A nanobody against an ArsR-family regulator from Actinomadura

The starting design was a 118-residue nanobody with no well-defined way of sitting on its target, a DNA-binding transcriptional regulator of the ArsR family from Actinomadura. All structures and binding outcomes here are predictions, with no affinity measurements behind them.

Target sequence: MPDQATSSSLPEPELRCGAVVEPPSEKLREFLRGLASEQRQQMLELFAGGVELTVGTVAERLGVGQSNASQQLAVLRRGGLLTSRKDGKQVRYRVDTRSVERSLTELQAYLRTCCPPQDDNAADA

Starting nanobody: QVQLQESGGGLVQAGGSLRLSCAASGTISSSLMVGWYRQAPGKERELVAGIYFLGITTYADSVKSRFTISRDNAKNTVYLQMNSLKPEDTAVYYCAALTLSGGLSLYWGQGTQVTVSS

A model of the two together, with the target as the first chain:
Amino acid sequence: MPDQATSSSLPEPELRCGAVVEPPSEKLREFLRGLASEQRQQMLELFAGGVELTVGTVAERLGVGQSNASQQLAVLRRGGLLTSRKDGKQVRYRVDTRSVERSLTELQAYLRTCCPPQDDNAADA
Amino acid sequence: QVQLQESGGGLVQAGGSLRLSCAASGTISSSLMVGWYRQAPGKERELVAGIYFLGITTYADSVKSRFTISRDNAKNTVYLQMNSLKPEDTAVYYCAALTLSGGLSLYWGQGTQVTVSS
């Protein structure tokens, strides 16, 4: 049972910071959940530059069905990445800049409490 | 899993410039955020600059307009261009990447020393 305290217990890049880290808020969790898909990340790129797009246009540009696009846009809206407005019978989506900035601010605060990995499991073990 | 290697640190006179590089072993373009932290002796670590998904960038007030973060997806590398350097910029600079593969994971580089002499 030698030397587990040196490097092997901490060098994993998946480790939390050495300080106690508050859990992310529900708002930040939904934001991160919205981003946890390659398809949704590609979908978000369509909204660069502040454009507004309908479900149909998103579906066409990604080559996916409208039902799939609608479901993915709803996940992004729930995560605060997009917002929508009604325009007659259609719904138009755009980046929710204020919500994104708030989520990025919280994420930055979370990341600022992190340190390079160090001796946190040595103290807790 | 991502491994990060910083380079480009060194000694430079005040008013000078350096470019730090953070080369990744995994795909860095799919990271939610890649950022640069710094820590001077006796001070708290601070986030200096970050580049997020969609290319949104953010900077600490102390470095805004002097530092620029950028990403080269073809080289799987993130850069920190540091201009108009001041002695108070002296610190160890760490690259960090936040990914969602296998859950929320934060990966760190080993750090590179930047020393700005007056």

Numbering runs sequentially along each chain rather than by an antibody scheme. Changes were always in the binder, and each variant was built on and compared with the best design so far, the baseline.

The first variant, S30N in CDR1 with F53Q in CDR2, was less likely to bind than the start, by the model. Neither design settled into a reliable pose, so there were no contacts to explain the difference.

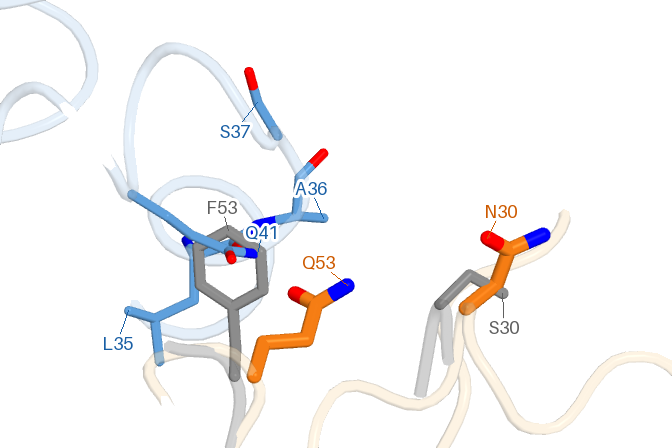
S30N and F53Q near target L35, A36, S37 and Q41, with the old binder laid onto the new pose, old side chains gray, new ones orange and target residues blue. Dashes in these pictures mark polar contacts in a single prediction; the text follows the consensus of the predictions, so the two can differ.

S30R with L100Y made predicted binding more likely, and both were carried forward. A defined pose appeared, in which R30 formed a salt bridge with target E38 and Y100, in CDR3, lay against target R33 and A36. The charge pair, the broad ring or both may have anchored it. Elsewhere, binder F53 met target L35, Q41 and L44, while CDR3 leucines covered target L107 and L111 on another helical stretch.

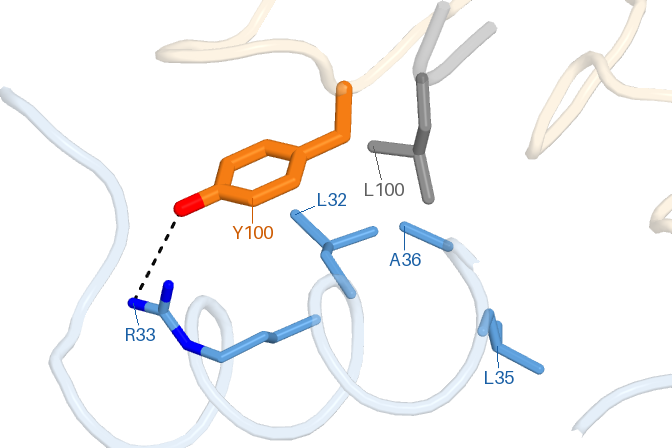
L100Y beside target L32, R33, L35 and A36.

Combining R30V, Y52T, T58A and Y59F lowered the modelled chance of binding. The pose became uncertain again. Valine could not keep the salt bridge to target E38, and threonine probably fell short of target L104, where Y52 had rested. Binder T58 had only grazed target Q108, and Y59 had no consistent partner.

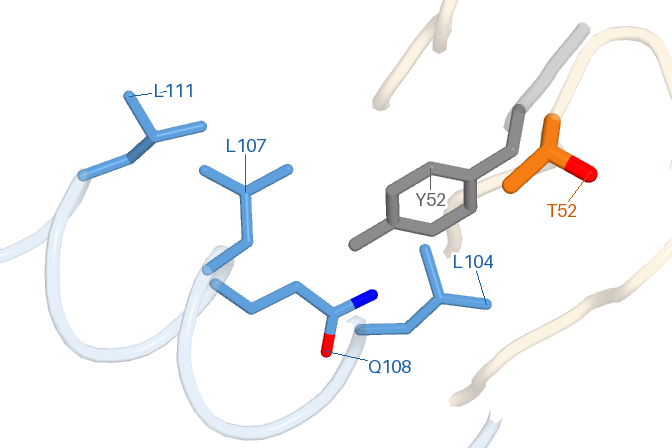
Y52T with target L104, L107, Q108 and L111.

A variant with L98I and Y107V, both in CDR3, was less likely to bind, by the model. I98 still met target L107 and L111, and binder position 107 made no lasting contact before or after. The pose moved, however, pulling binder I56 off target L104 and framework W108 off target C115. The cost seems to have been paid away from the changed residues.

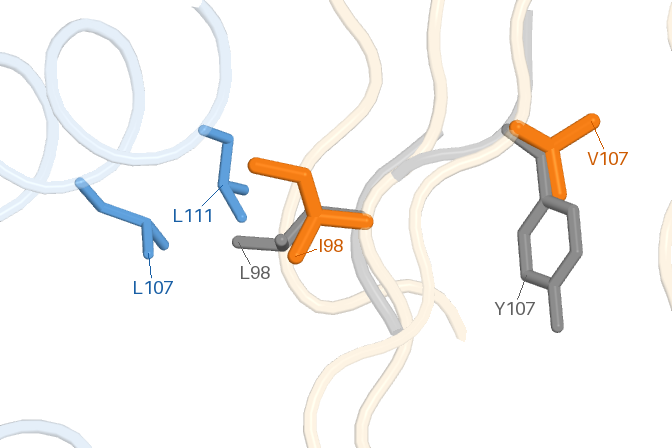
L98I and Y107V with target L107 and L111, the old binder laid onto the new pose.

With S29T and L54S, predicted binding became far less likely. S29 had only brushed target Q41, whereas L54 had leaned on target L44. Trading that leucine pairing for a small hydroxyl is the more plausible reason no clear pose remained, though the changes were not separated.

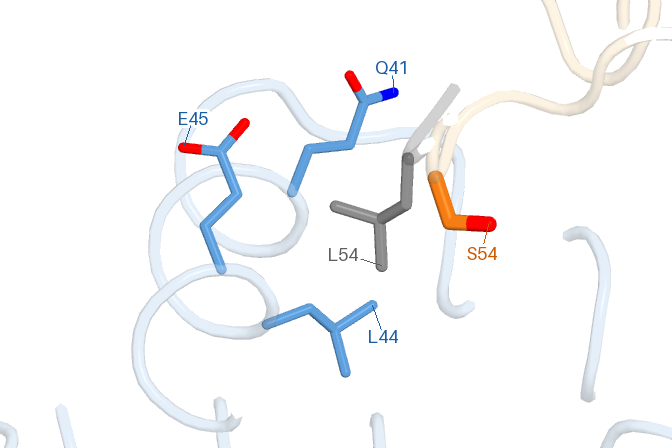
L54S near target Q41, L44 and E45, the variant laid onto the earlier pose.

The model rated F53N with S105L less likely to bind than the baseline. The F53 ring had spanned target L35, Q41 and L44, a surface that a short polar amide would probably cover poorly. S105 had been marginal, just reaching target E14 and L15. The variant could not be placed reliably.

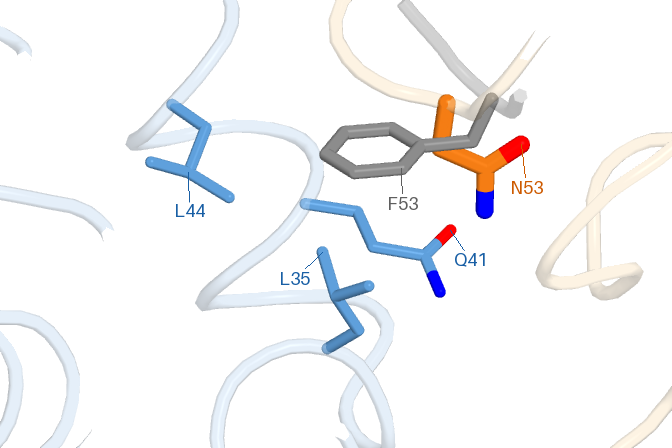
F53N with target L35, Q41 and L44.

Next came T58S, L98I, Y100F and L104F, which together reduced the predicted likelihood of binding. In a shifted pose, F100 kept target A36 but lost R33. Binder L104 had touched target L15, L32 and Y110, and its replacement held only L32, so a bigger side chain did not buy more contact. S58 gave up a faint touch on target Q108, while I98 kept the leucine's partners.

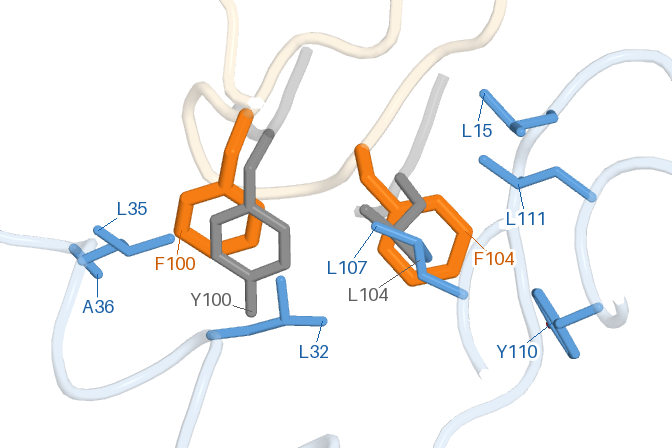
L104F and Y100F among target L15, L32, A36 and Y110, the old binder laid onto the new pose.

Y52F, Y59H, L104G and L106P gave a design less likely to bind, by the model. It had no dependable pose. Glycine removed the side chain at binder 104, and proline replaced a leucine that had lain against target L15, L111 and C114. Stripping CDR3 of these nonpolar groups, and altering its backbone freedom, could account for the result. Any effect of the CDR2 changes could not be read separately.

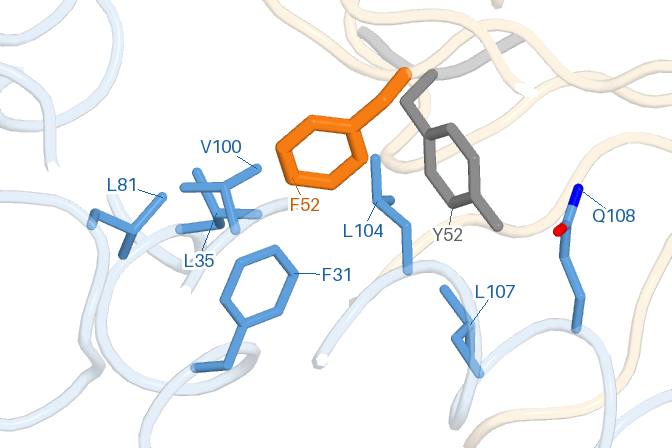
Y52F with target F31, L35, L81, V100 and L104.

F53R with L106R left the nanobody far less likely to bind in the prediction. Both original residues had sat on leucine-rich patches, around target L35 and L44 and around target L15 and L111. Burying positive charges there would be costly, which may be why the pose was lost.

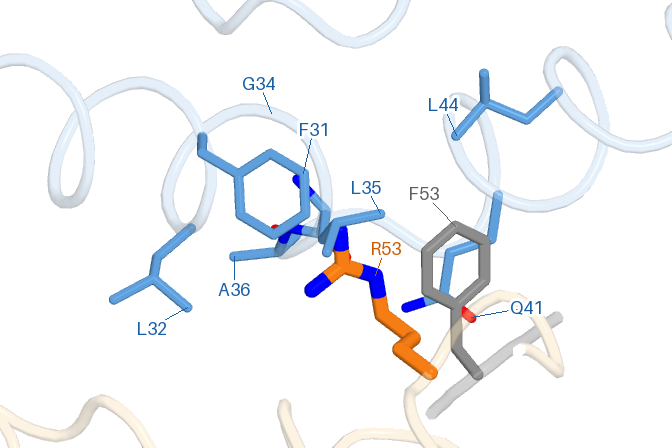
F53R near target F31, L35, Q41 and L44, the variant laid onto the earlier pose.

S31M with Y52F was far more likely to bind, by the model, and became the baseline. Where Y52 had met only target L104, F52 nestled among target F31, L35, L81, V100 and L104. Dropping the hydroxyl plausibly let the ring enter this nonpolar pocket. Binder position 31 had no stable contact either way, although an indirect contribution from methionine cannot be excluded.

The nanobody also resettled. Its R30 switched salt bridges from target E38 to E45, its L32 gained target Q41, and its M33 gained target L104. Meanwhile binder F53 left target L35, and binder L98 loosened from target L107.

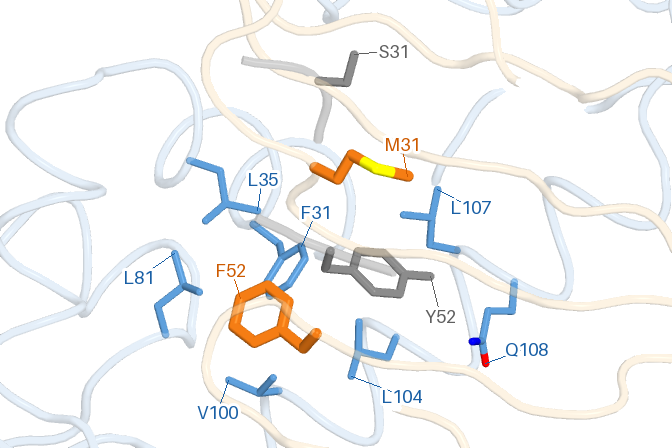
Y52F and S31M with target F31, L35, L81, V100 and L104.

Introducing L54D, T58N, L98K and L106N sharply cut the modelled chance of binding. L54 had rested on target L44 and E45, L106 on target L111, and L98 lightly on target L32, L35 and L107. All became polar or charged, and no definite pose survived. Lost hydrophobic burial is a likely cause, perhaps compounded by an aspartate near target E45.

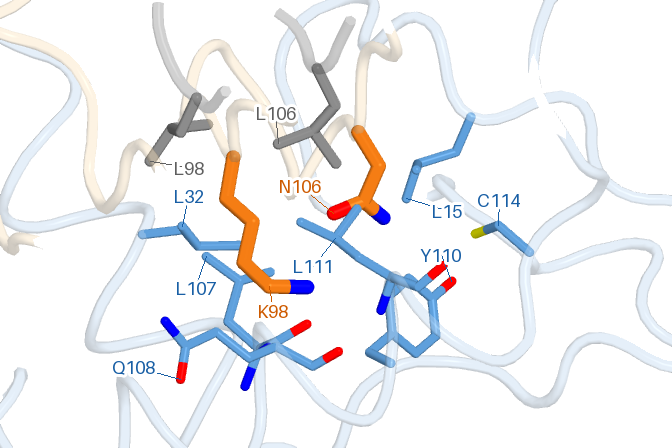
L106N and L98K near target L15, L32, L107 and L111, the variant laid onto the earlier pose.

The pair I56L and L98M was much less likely to bind, by the model. I56 had contacted target T97, V100 and E101, but leucine kept only V100. Although M98 reached target L107 and L111, the pose shifted. Binder L32 left target Q41, binder M33 left target L107, and framework Y37 lost its hydrogen bond to the backbone of target Q108. Shape apparently mattered even with nonpolar character preserved.

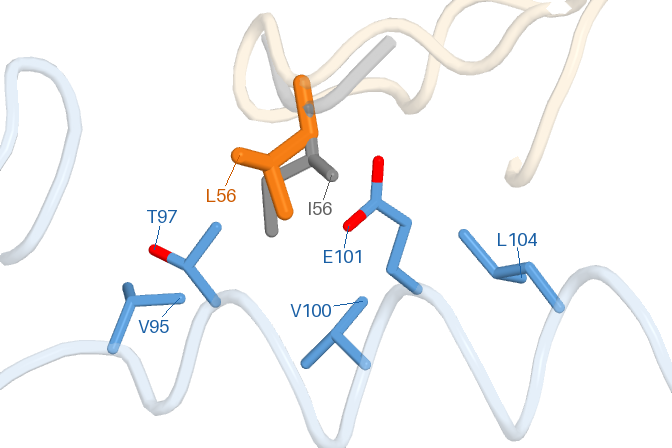
I56L with target V95, T97, V100, E101 and L104.

For L32M, F53P, Y100K and Y107F, the predicted likelihood of binding fell steeply. Binder F53 had lain across target Q41, L44 and E45, binder Y100 along target A36, S37, E38 and Q41, and binder L32 against target L35 and Q41. Removing both rings probably dismantled the cover around Q41, and no trustworthy pose remained.

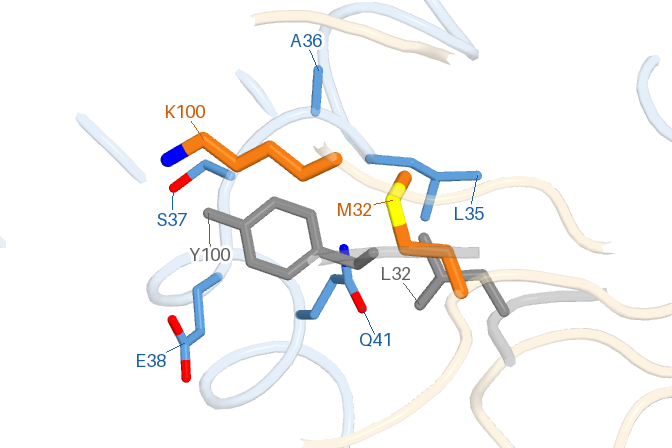
Y100K and L32M beside target L35, A36, S37, E38 and Q41.

R30S, M33G, V34A and L106F together made binding more likely, by the model, and all passed into the baseline. F106 kept target L111 and added L15, plausibly because the ring spanned them better. The restored S30 hydrogen-bonded to target Q41 in place of the salt bridge to E45, so that charge pair was dispensable here. G33 gave up the methionine's contacts with target L104 and L107, and A34 lost a slight touch on target Q108.

As the pose adjusted, binder F53 took over target F31 and L35 from F52, which now lay on target L104 and Q108. The gain could have come from this rearrangement as much as from any single side chain.

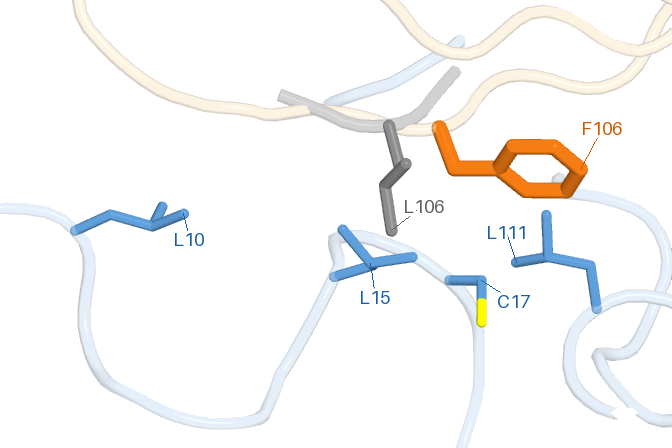
L106F with target L10, L15, C17 and L111.

A variant carrying L32F, F52D, G103E and F106A was predicted to be far less likely to bind. Aspartate put a charge where a ring had covered target L104, and alanine was presumably too short to bridge target L15 and L111. With the pose undefined, the parts played by the bulkier binder residue 32 and the new glutamate stayed unclear.

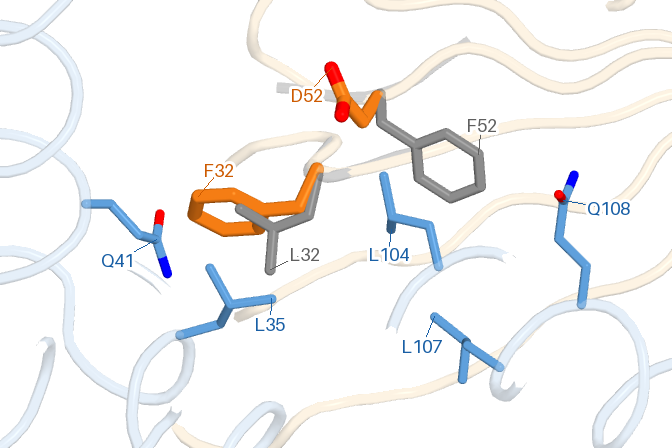
L32F and F52D near target L35, Q41, L104 and Q108, the variant laid onto the earlier pose.

L54A, T58G, L98I and S105D made modelled binding much less likely. In the baseline, L54 sat against target A48 and V95, and T58 both touched and hydrogen-bonded to target Q108. Trimming both may have unseated CDR2, as no firm pose emerged. The CDR3 changes could also have contributed, since L98 had met target L15 and S105 had skimmed target R16.

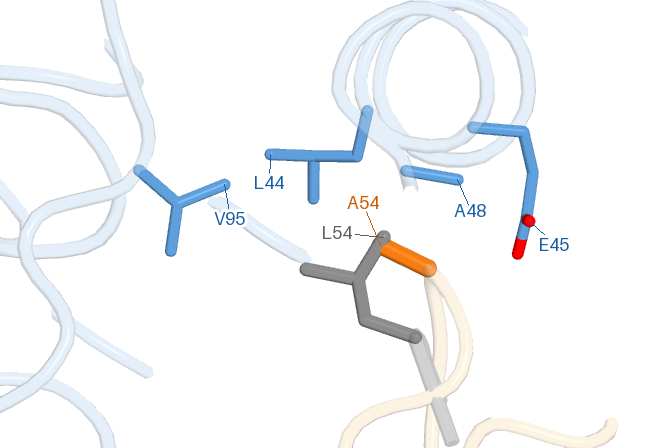
L54A with target L44, E45, A48 and V95.

With T58K and Y100L, the design was far less likely to bind, by the model. K58 found a hydrogen bond to target T105 but abandoned Q108. L100 retained target A36 and E38 while losing S37 and Q41, and in the altered pose framework E44 lost its salt bridge to target R112. The new bond apparently did not repay these losses.

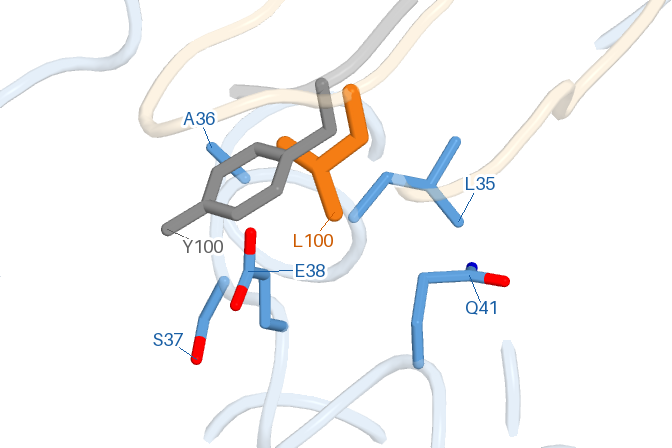
Y100L beside target L35, A36, S37, E38 and Q41.

F52Y, L54P, L104F and F106I greatly lowered the predicted chance of binding. The hydroxyl returned beside target L104, and proline constrained CDR2. In CDR3, a ring replaced the leucine lying on target L32 and A36, while the ring across target L15 and L111 was removed. Any of these might have spoiled the fit, and there was no reliable pose to distinguish them.

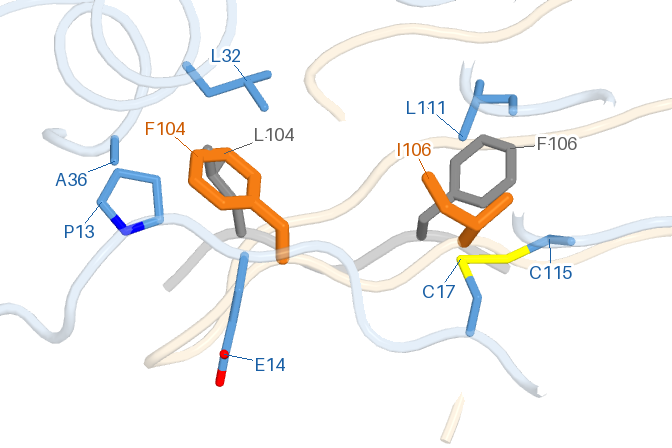
L104F and F106I with target P13, E14, C17, L32, A36, L111 and C115.

The best design overall was the baseline established by R30S, M33G, V34A and L106F. It differed from the start by S31M, M33G, V34A, Y52F, L100Y and L106F, had a well-defined predicted interface, and was far more likely to bind, by the model.

Final nanobody: QVQLQESGGGLVQAGGSLRLSCAASGTISSMLGAGWYRQAPGKERELVAGIFFLGITTYADSVKSRFTISRDNAKNTVYLQMNSLKPEDTAVYYCAALTYSGGLSFYWGQGTQVTVSS

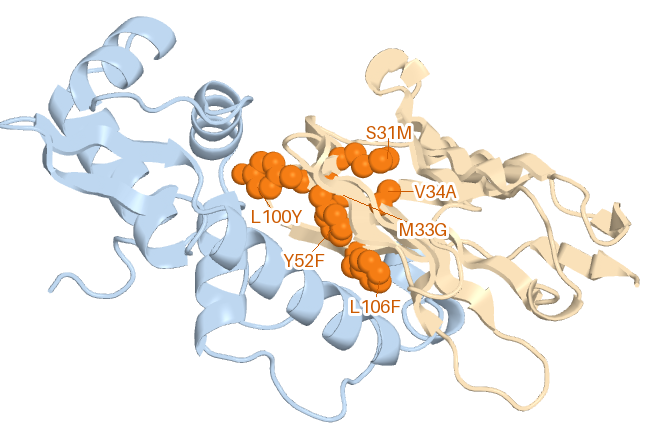
The final complex, with the target pale blue, the binder pale orange and side chains that differ from the start as orange spheres.

For this target, the predictions favored nonpolar side chains fitted closely to its leucine-rich helices. In CDR2 that meant F52 and I56 on target L104, F53 in the pocket of target F31, L35, L81 and V100, and L54 against target A48 and V95. In CDR3 it meant tyrosine at 100 along target A36 to E38 and Q41, leucine at 104 on target L32 and A36, leucine at 98 on target L15, and phenylalanine at 106 across target L15 and L111.

Polar contacts bordered this core, from binder S30 to target Q41 and from binder T58 to target Q108. The framework took part too, with hydrogen bonds from Y37 and W108 to the backbone of target Q108 and C115, and with E44 and R45 holding target R112.

The predictions disfavored charged, small polar or proline residues at the nonpolar positions, and even conservative swaps at binder 56, 98, 100 and 104 appeared only in losing variants. Because changes always came in groups, the evidence is stronger for the overall pattern than for any one residue: aromatic rings and leucines on the target's hydrophobic patches, with hydrogen bonds at their edges.